Side-chain replacements in a minibinder directed at a Rhizophagus Myb-like protein

The target was a Myb-like transcriptional activator from Rhizophagus, possibly a single domain of the full protein.

Target sequence: MHRQHIHWKPEEDEKLLSLVKHYGKKNWNKIAAEMNTRNSKQCRERFFGHLDDDIDKQPLSKEEDDLILEYRQHETDNGWVKIASVIYEKFKIKRTPNQLKNNYNQRLLKKFYN

Starting binder, a 64-residue helical miniprotein: MSEEERLVRRLYRRALRATRGRPREARILFAILYYVYYKRQGLSDEAAIERAKRLVRRKWRRLQ

Predicted complex (target, then binder):
């Protein structure tokens, strides 16, 4: 059994963006068929989780930071997808799980060191 | 035992569970849990952070 391509290469991302521009955000079977290296679920998840222009790239607000800290009160390591969903429901801001995890590990935790 | 002591022990155990007993990570999460508690009482962000860190420094060693 060969491994799936776990890490998306830049050229794969460019090809995916091109295909989404051509076929739209609803034709994932056609997109995957032309990708040839990824299935439709993988393509959809990559686009909406990492490449979608609708993702807000500005620093997280104070209110988003507070929500992350409160959610850590109730959840373990597997909750970043859920936190992103809650942020979208509450603020209508699209964040990726990786944005939230990086913000928590690289900025928020440092406030509580020593 | 007082309600405050019960809260401290509950938050300590929660921090240990969430971090699988890793003491450095658990200490930080314990501080975050107190930050949330103090913010809910109306403290400013700076005051809540400092008070949470001070409380953790005072209590963490005795809980281990």

The site lay on the target's helical stretch from Lys62 to His74 and its C-terminal region from Tyr104 to Asn114, which together offered charged, polar and hydrophobic side chains. All structures and binding outcomes described here were computed, and none was measured. Each mutant was made from, and compared with, the best design so far, termed the incumbent. Replacements always refer to the binder.

(1) Tyr35 to Lys and Arg40 to Gln, in helix 2, were combined with Asp45 to Tyr, in helix 3. The starting design had no reliably modelled position on the target, so the old residues had no assignable contacts. The predicted outcome was a loss of affinity. The mutant's placement was also uncertain, and no single replacement could be blamed.

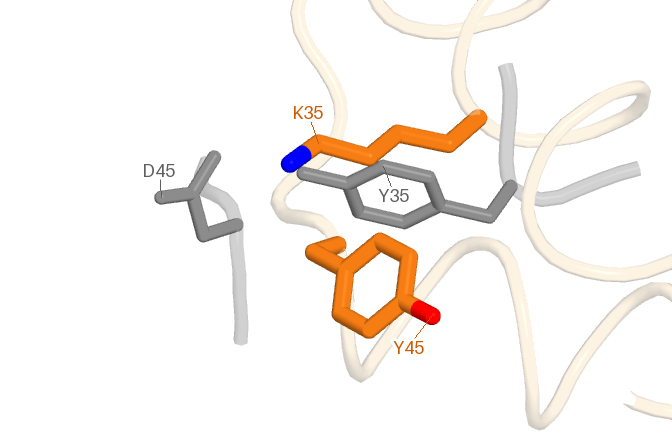
Tyr35 to Lys and Asp45 to Tyr, with the old binder laid onto the new pose and no target residue near enough to draw; close-ups show old side chains in gray, new ones in orange and target residues in blue. Throughout, dashed lines are the polar contacts of just the one model drawn; some don't hold up in repeat predictions, and the text doesn't count them.

(2) Leu29 to Tyr was made alone, at a helix 2 position with no established partner. The target was predicted to find this mutant an essentially unchanged partner. The aromatic ring brought no settled binding mode, and the starting design remained the incumbent.

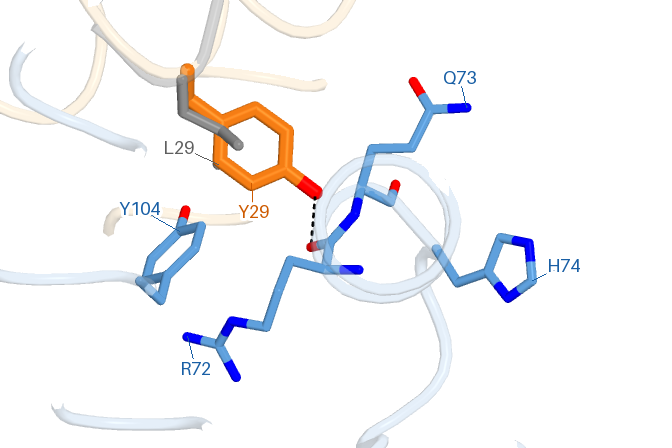
Leu29 to Tyr, with target Arg72, Gln73, His74 and Tyr104.

(3) Tyr35 to Phe, in helix 2, was paired with Arg57 to Pro, in helix 3; neither old residue had dependable contacts. Modelling suggested that the pair loosened binding, and the complex stayed ill defined. Phenylalanine lacks a hydrogen-bonding hydroxyl and proline tends to break helices, so either might have been responsible.

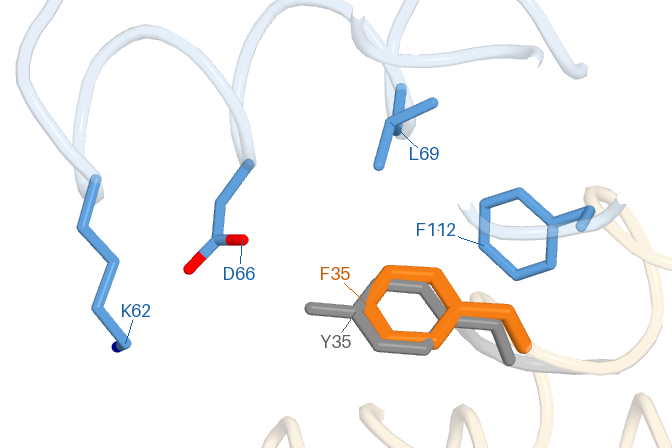
Tyr35 to Phe, with target Lys62, Asp66, Leu69 and Phe112.

(4) Ile28 to Ser, Ala31 to Glu and Leu33 to Met all fell in helix 2, whose contacts were still undetermined. The computed verdict was reduced binding, again without a trustworthy pose. Making two hydrophobic positions polar may have spoiled a packing surface, although the effects were not separated.

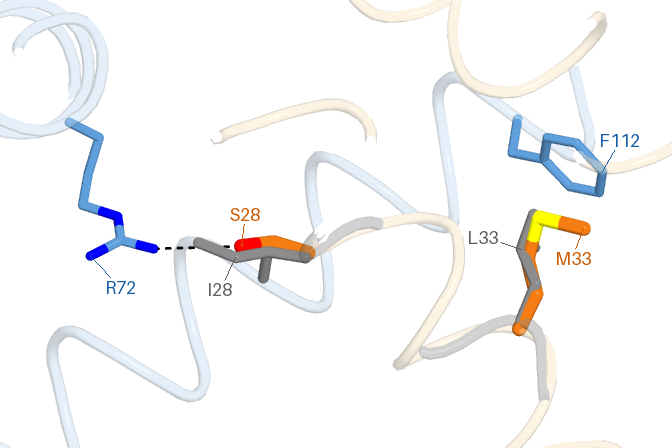
Ile28 to Ser and Leu33 to Met, with the old binder laid onto the new pose, and target Arg72 and Phe112.

(5) Leu33 to Ala shortened a helix 2 side chain that had no known partner. Carrying it, the binder was predicted to bind better, and it became the incumbent. The complex was now modelled with confidence, although Ala33 only grazed target Gln73. The benefit probably came from removing bulk, which would let the helix settle against the target.

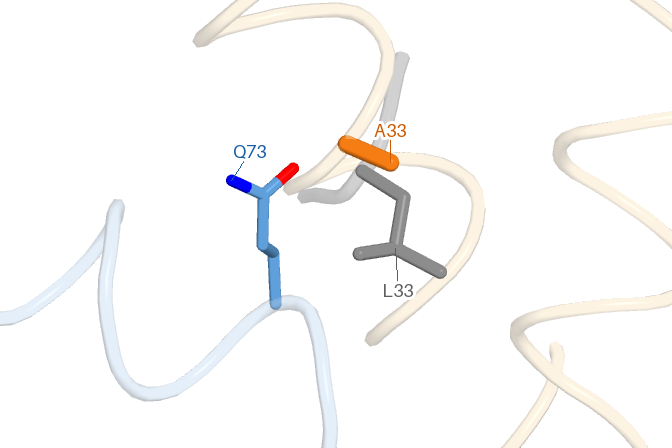
Leu33 to Ala, with target Gln73.

(6) Ala33 to Glu was combined with Lys39 to Arg. Ala33 had lightly touched target Gln73, and Lys39 had formed a salt bridge with target Asp66. The prediction was a large loss of affinity, and the defined pose disappeared. Since arginine preserves the positive charge, the likelier cause was the larger, acidic side chain at position 33.

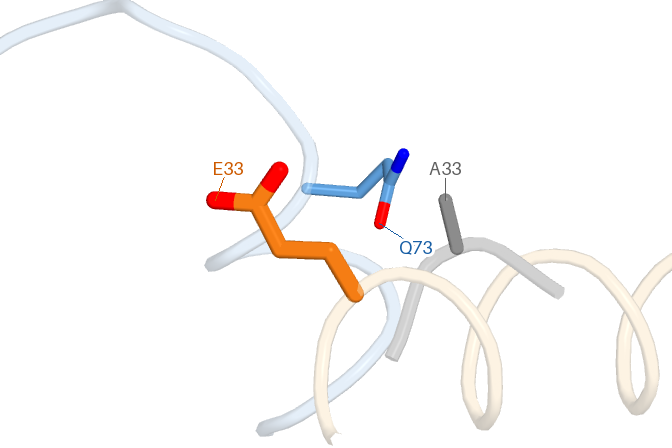
Ala33 to Glu, with target Gln73.

(7) Arg27 to Met and Val36 to Phe altered helix 2 residues that had, respectively, brushed target Asn114 and rested against target Gln73. This mutant was expected to be a looser partner and could not be placed reliably. The ring may have crowded the interface, or the arginine may have been needed.

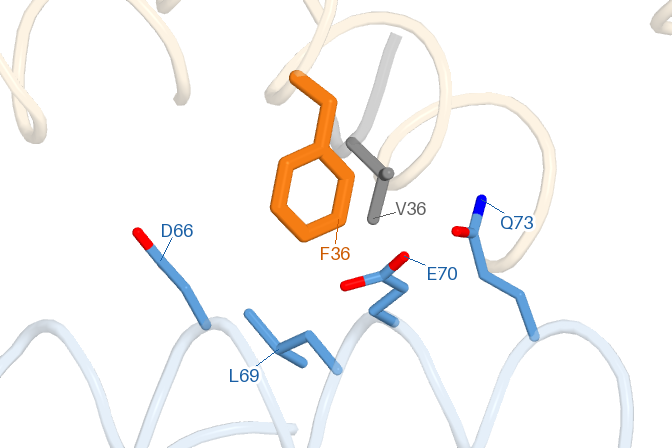
Val36 to Phe, with target Asp66, Leu69, Glu70 and Gln73.

(8) Arg27 to His was then made alone, at the position that had only skimmed target Asn114. The model suggested that it loosened binding greatly, leaving no dependable pose. So slight a contact did not explain the result; arginine's charge or its greater helix-forming tendency may have mattered.

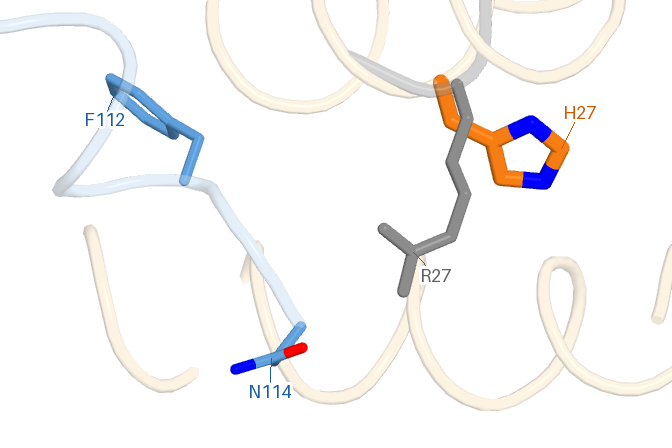
Arg27 to His, with the mutant laid onto the earlier pose, and target Phe112 and Asn114.

(9) Arg14 to Phe, in helix 1, accompanied Arg27 to Gln and Ile28 to Val. Arg14 had lain against target His74, Arg27 at the edge of Asn114, and Ile28 against Tyr113. The computed verdict was sharply reduced binding, with the placement again uncertain. Losing Arg27 might have sufficed, as in mutant 8, so the other replacements could not be judged.

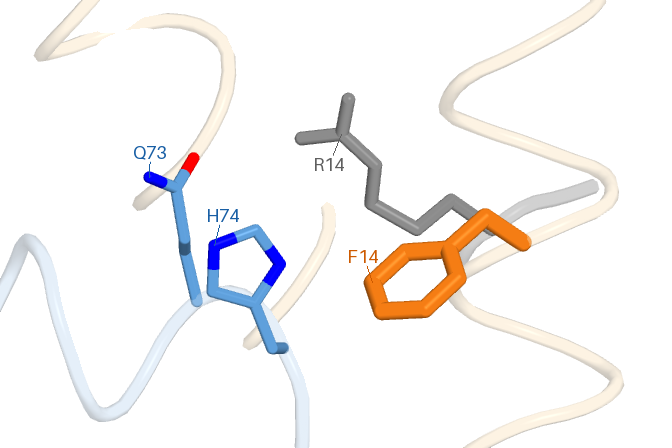
Arg14 to Phe, with the mutant laid onto the earlier pose, and target Gln73 and His74.

(10) Glu25 to Leu was paired with Ala33 to Ile. Glu25, in helix 2, had made no persistent target contact, whereas Ala33 had just reached target Gln73. The binder was predicted to bind far worse than the incumbent and lost its defined position. The replacements were not separated, but every design with a residue larger than alanine at position 33 had lacked a reliable pose, suggesting little room there.

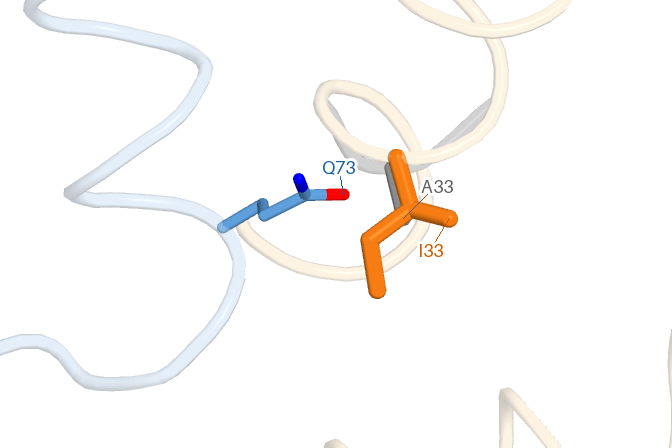
Ala33 to Ile, with the mutant laid onto the earlier pose, and target Gln73.

(11) Leu29 to Met, Ile32 to Val and Asp45 to Gln were introduced together. Leu29 had contacted target Gln73 and Thr76, and Ile32 had nestled among Leu69, Gln73, Tyr104 and Phe112. Asp45 had formed a salt bridge with target Lys62 but sat near the like-charged Asp66. The predicted outcome was a gain of affinity, and all three were carried forward. Met29 retained target Gln73, Val32 retained Leu69 and Phe112, and Gln45 lay against Lys62. Relief of charge repulsion or an easier fit may have outweighed the lost contacts, but no replacement could be credited individually.

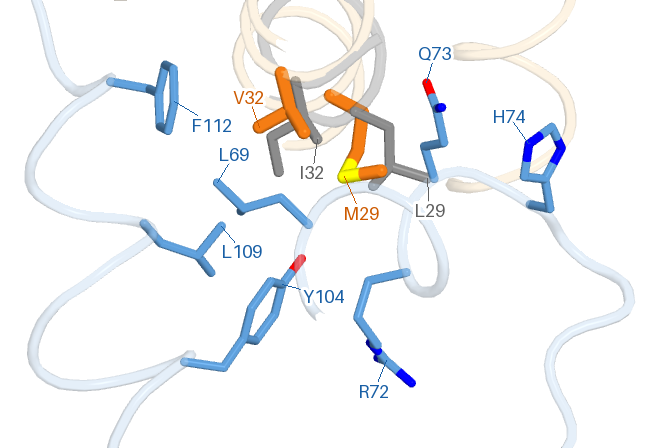
Ile32 to Val and Leu29 to Met, with target Leu69, Arg72, Gln73, His74, Tyr104, Leu109 and Phe112.

(12) Ile28 to Phe changed the side chain resting on target Tyr113. The target was predicted to find this mutant a much looser partner, and no credible pose remained. The ring was probably too bulky. Serine and valine had appeared here only in unfavorable combinations, consistent with a preference for isoleucine's particular size and shape.

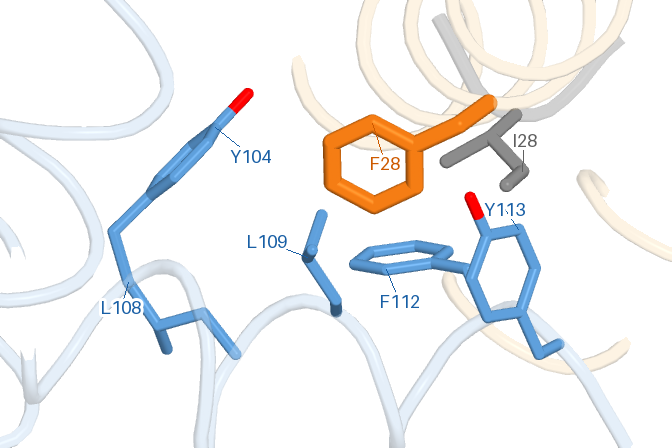
Ile28 to Phe, with target Tyr104, Leu108, Leu109, Phe112 and Tyr113.

(13) Tyr37 to Glu was combined with Lys39 to Arg, both in helix 2. Tyr37 had lacked a lasting target contact, and Lys39 had been paired with target Asp66. The modelled complex suggested tighter binding, and this mutant became the incumbent. Glu37 likewise had no steady partner, while Arg39 kept the salt bridge and also packed against Asp66. Elsewhere, binder Gln45 gained a hydrogen bond to target Asp65, and binder Ala31 lost contact with target Phe112. Arginine's broad guanidinium group plausibly suited this acidic patch, though Glu37 may have contributed. The result also pointed further to Glu33 as the problem in mutant 6.

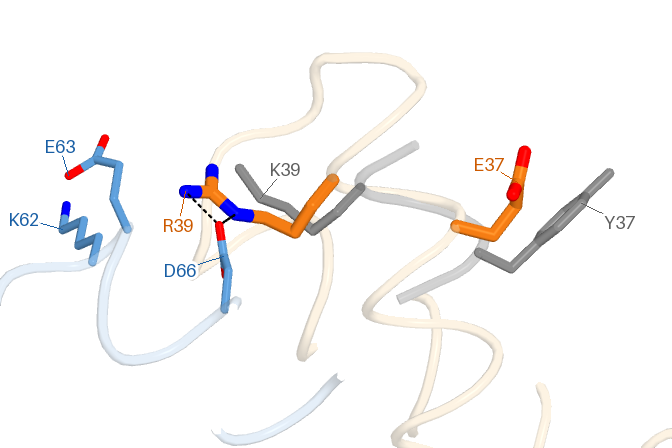
Lys39 to Arg and Tyr37 to Glu, with target Lys62, Glu63 and Asp66.

(14) Leu11 to Phe enlarged a helix 1 residue that had no regular contact with the target. The computed verdict was improved binding, and the replacement was retained. Phe11 did not engage the target either, so contacts offered no explanation; better packing within the binder was one possibility.

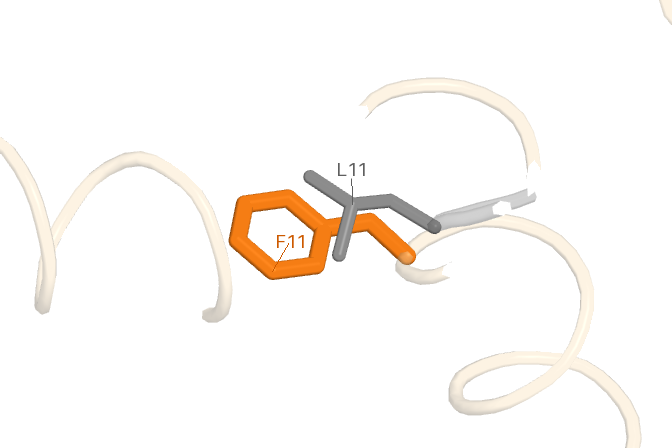
Leu11 to Phe, with no target residue near enough to draw.

(15) Arg14 to Lys was paired with Leu55 to Ile. Arg14 had hydrogen-bonded to target Gln73 and lain against both Gln73 and His74; Leu55, in helix 3, had no steady target partner. The binder was predicted to bind much like the incumbent, which was kept. Lys14 retained only the packing against Gln73, and Ile55 stayed out of the interface. The hydrogen bond and the His74 contact therefore appeared dispensable.

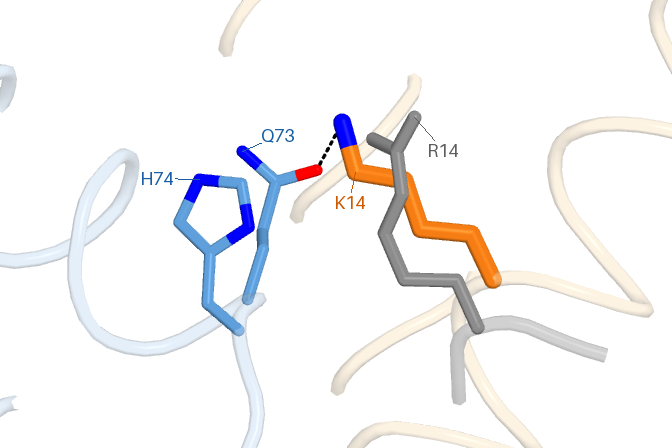
Arg14 to Lys, with target Gln73 and His74.

(16) Arg39 to Met and Arg40 to Ser changed neighboring helix 2 residues that had formed salt bridges with target Asp66 and Glu70, respectively. The predicted outcome was a large loss of affinity. Met39 scarcely reached Asp66, and Ser40 held no contact. Binder Gln45 lost its hydrogen bond to target Asp65, and binder Lys53 its bond to the backbone of target Lys111, although Ala31 regained target Phe112. Removing both positive charges probably released the binder from the acidic patch, but their separate contributions were unresolved.

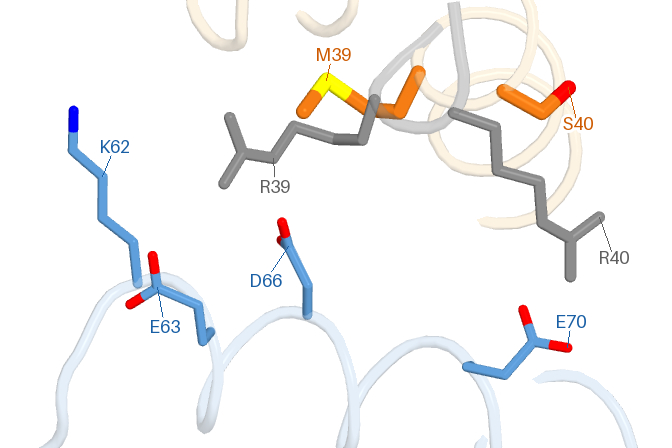
Arg39 to Met and Arg40 to Ser, with target Lys62, Glu63, Asp66 and Glu70.

The best design overall was mutant 14, which was confidently modelled and predicted to bind far better than the starting design. It carried Leu11 to Phe, Leu29 to Met, Ile32 to Val, Leu33 to Ala, Tyr37 to Glu, Lys39 to Arg and Asp45 to Gln.

Final sequence: MSEEERLVRRFYRRALRATRGRPREARIMFAVAYYVEYRRQGLSQEAAIERAKRLVRRKWRRLQ

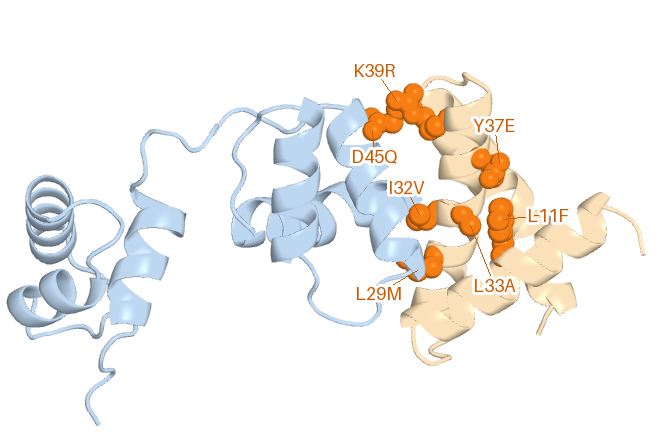
The whole final complex, with the target in pale blue, the binder in pale orange and side chains differing from the start as orange spheres.

The predictions favored a binder whose helix 2 presented modest hydrophobic side chains followed by positive charges. Binder Ile28 met target Tyr113, Met29 met Gln73, Val32 met Leu69 and Phe112, and Val36 met Leu69 and Glu70. Binder Tyr35 lay against target Leu69 and Phe112 and hydrogen-bonded to Asp66, while Arg39 and Arg40 paired with target Asp66 and Glu70. From helix 3, neutral Gln45 reached target Lys62 and Asp65, Ile49 packed against Lys111 and Phe112, and Lys53 touched Phe112 and bonded to the backbone of Lys111 and Tyr113. In helix 1, arginine or lysine appeared acceptable at position 14, beside target Gln73. The predictions also favored alanine at binder position 33 and, for reasons less clear, arginine at 27 and phenylalanine at 11. They argued against added bulk at positions 28 and 33, possibly also at 36, and against stripping the positive charges from positions 39 and 40.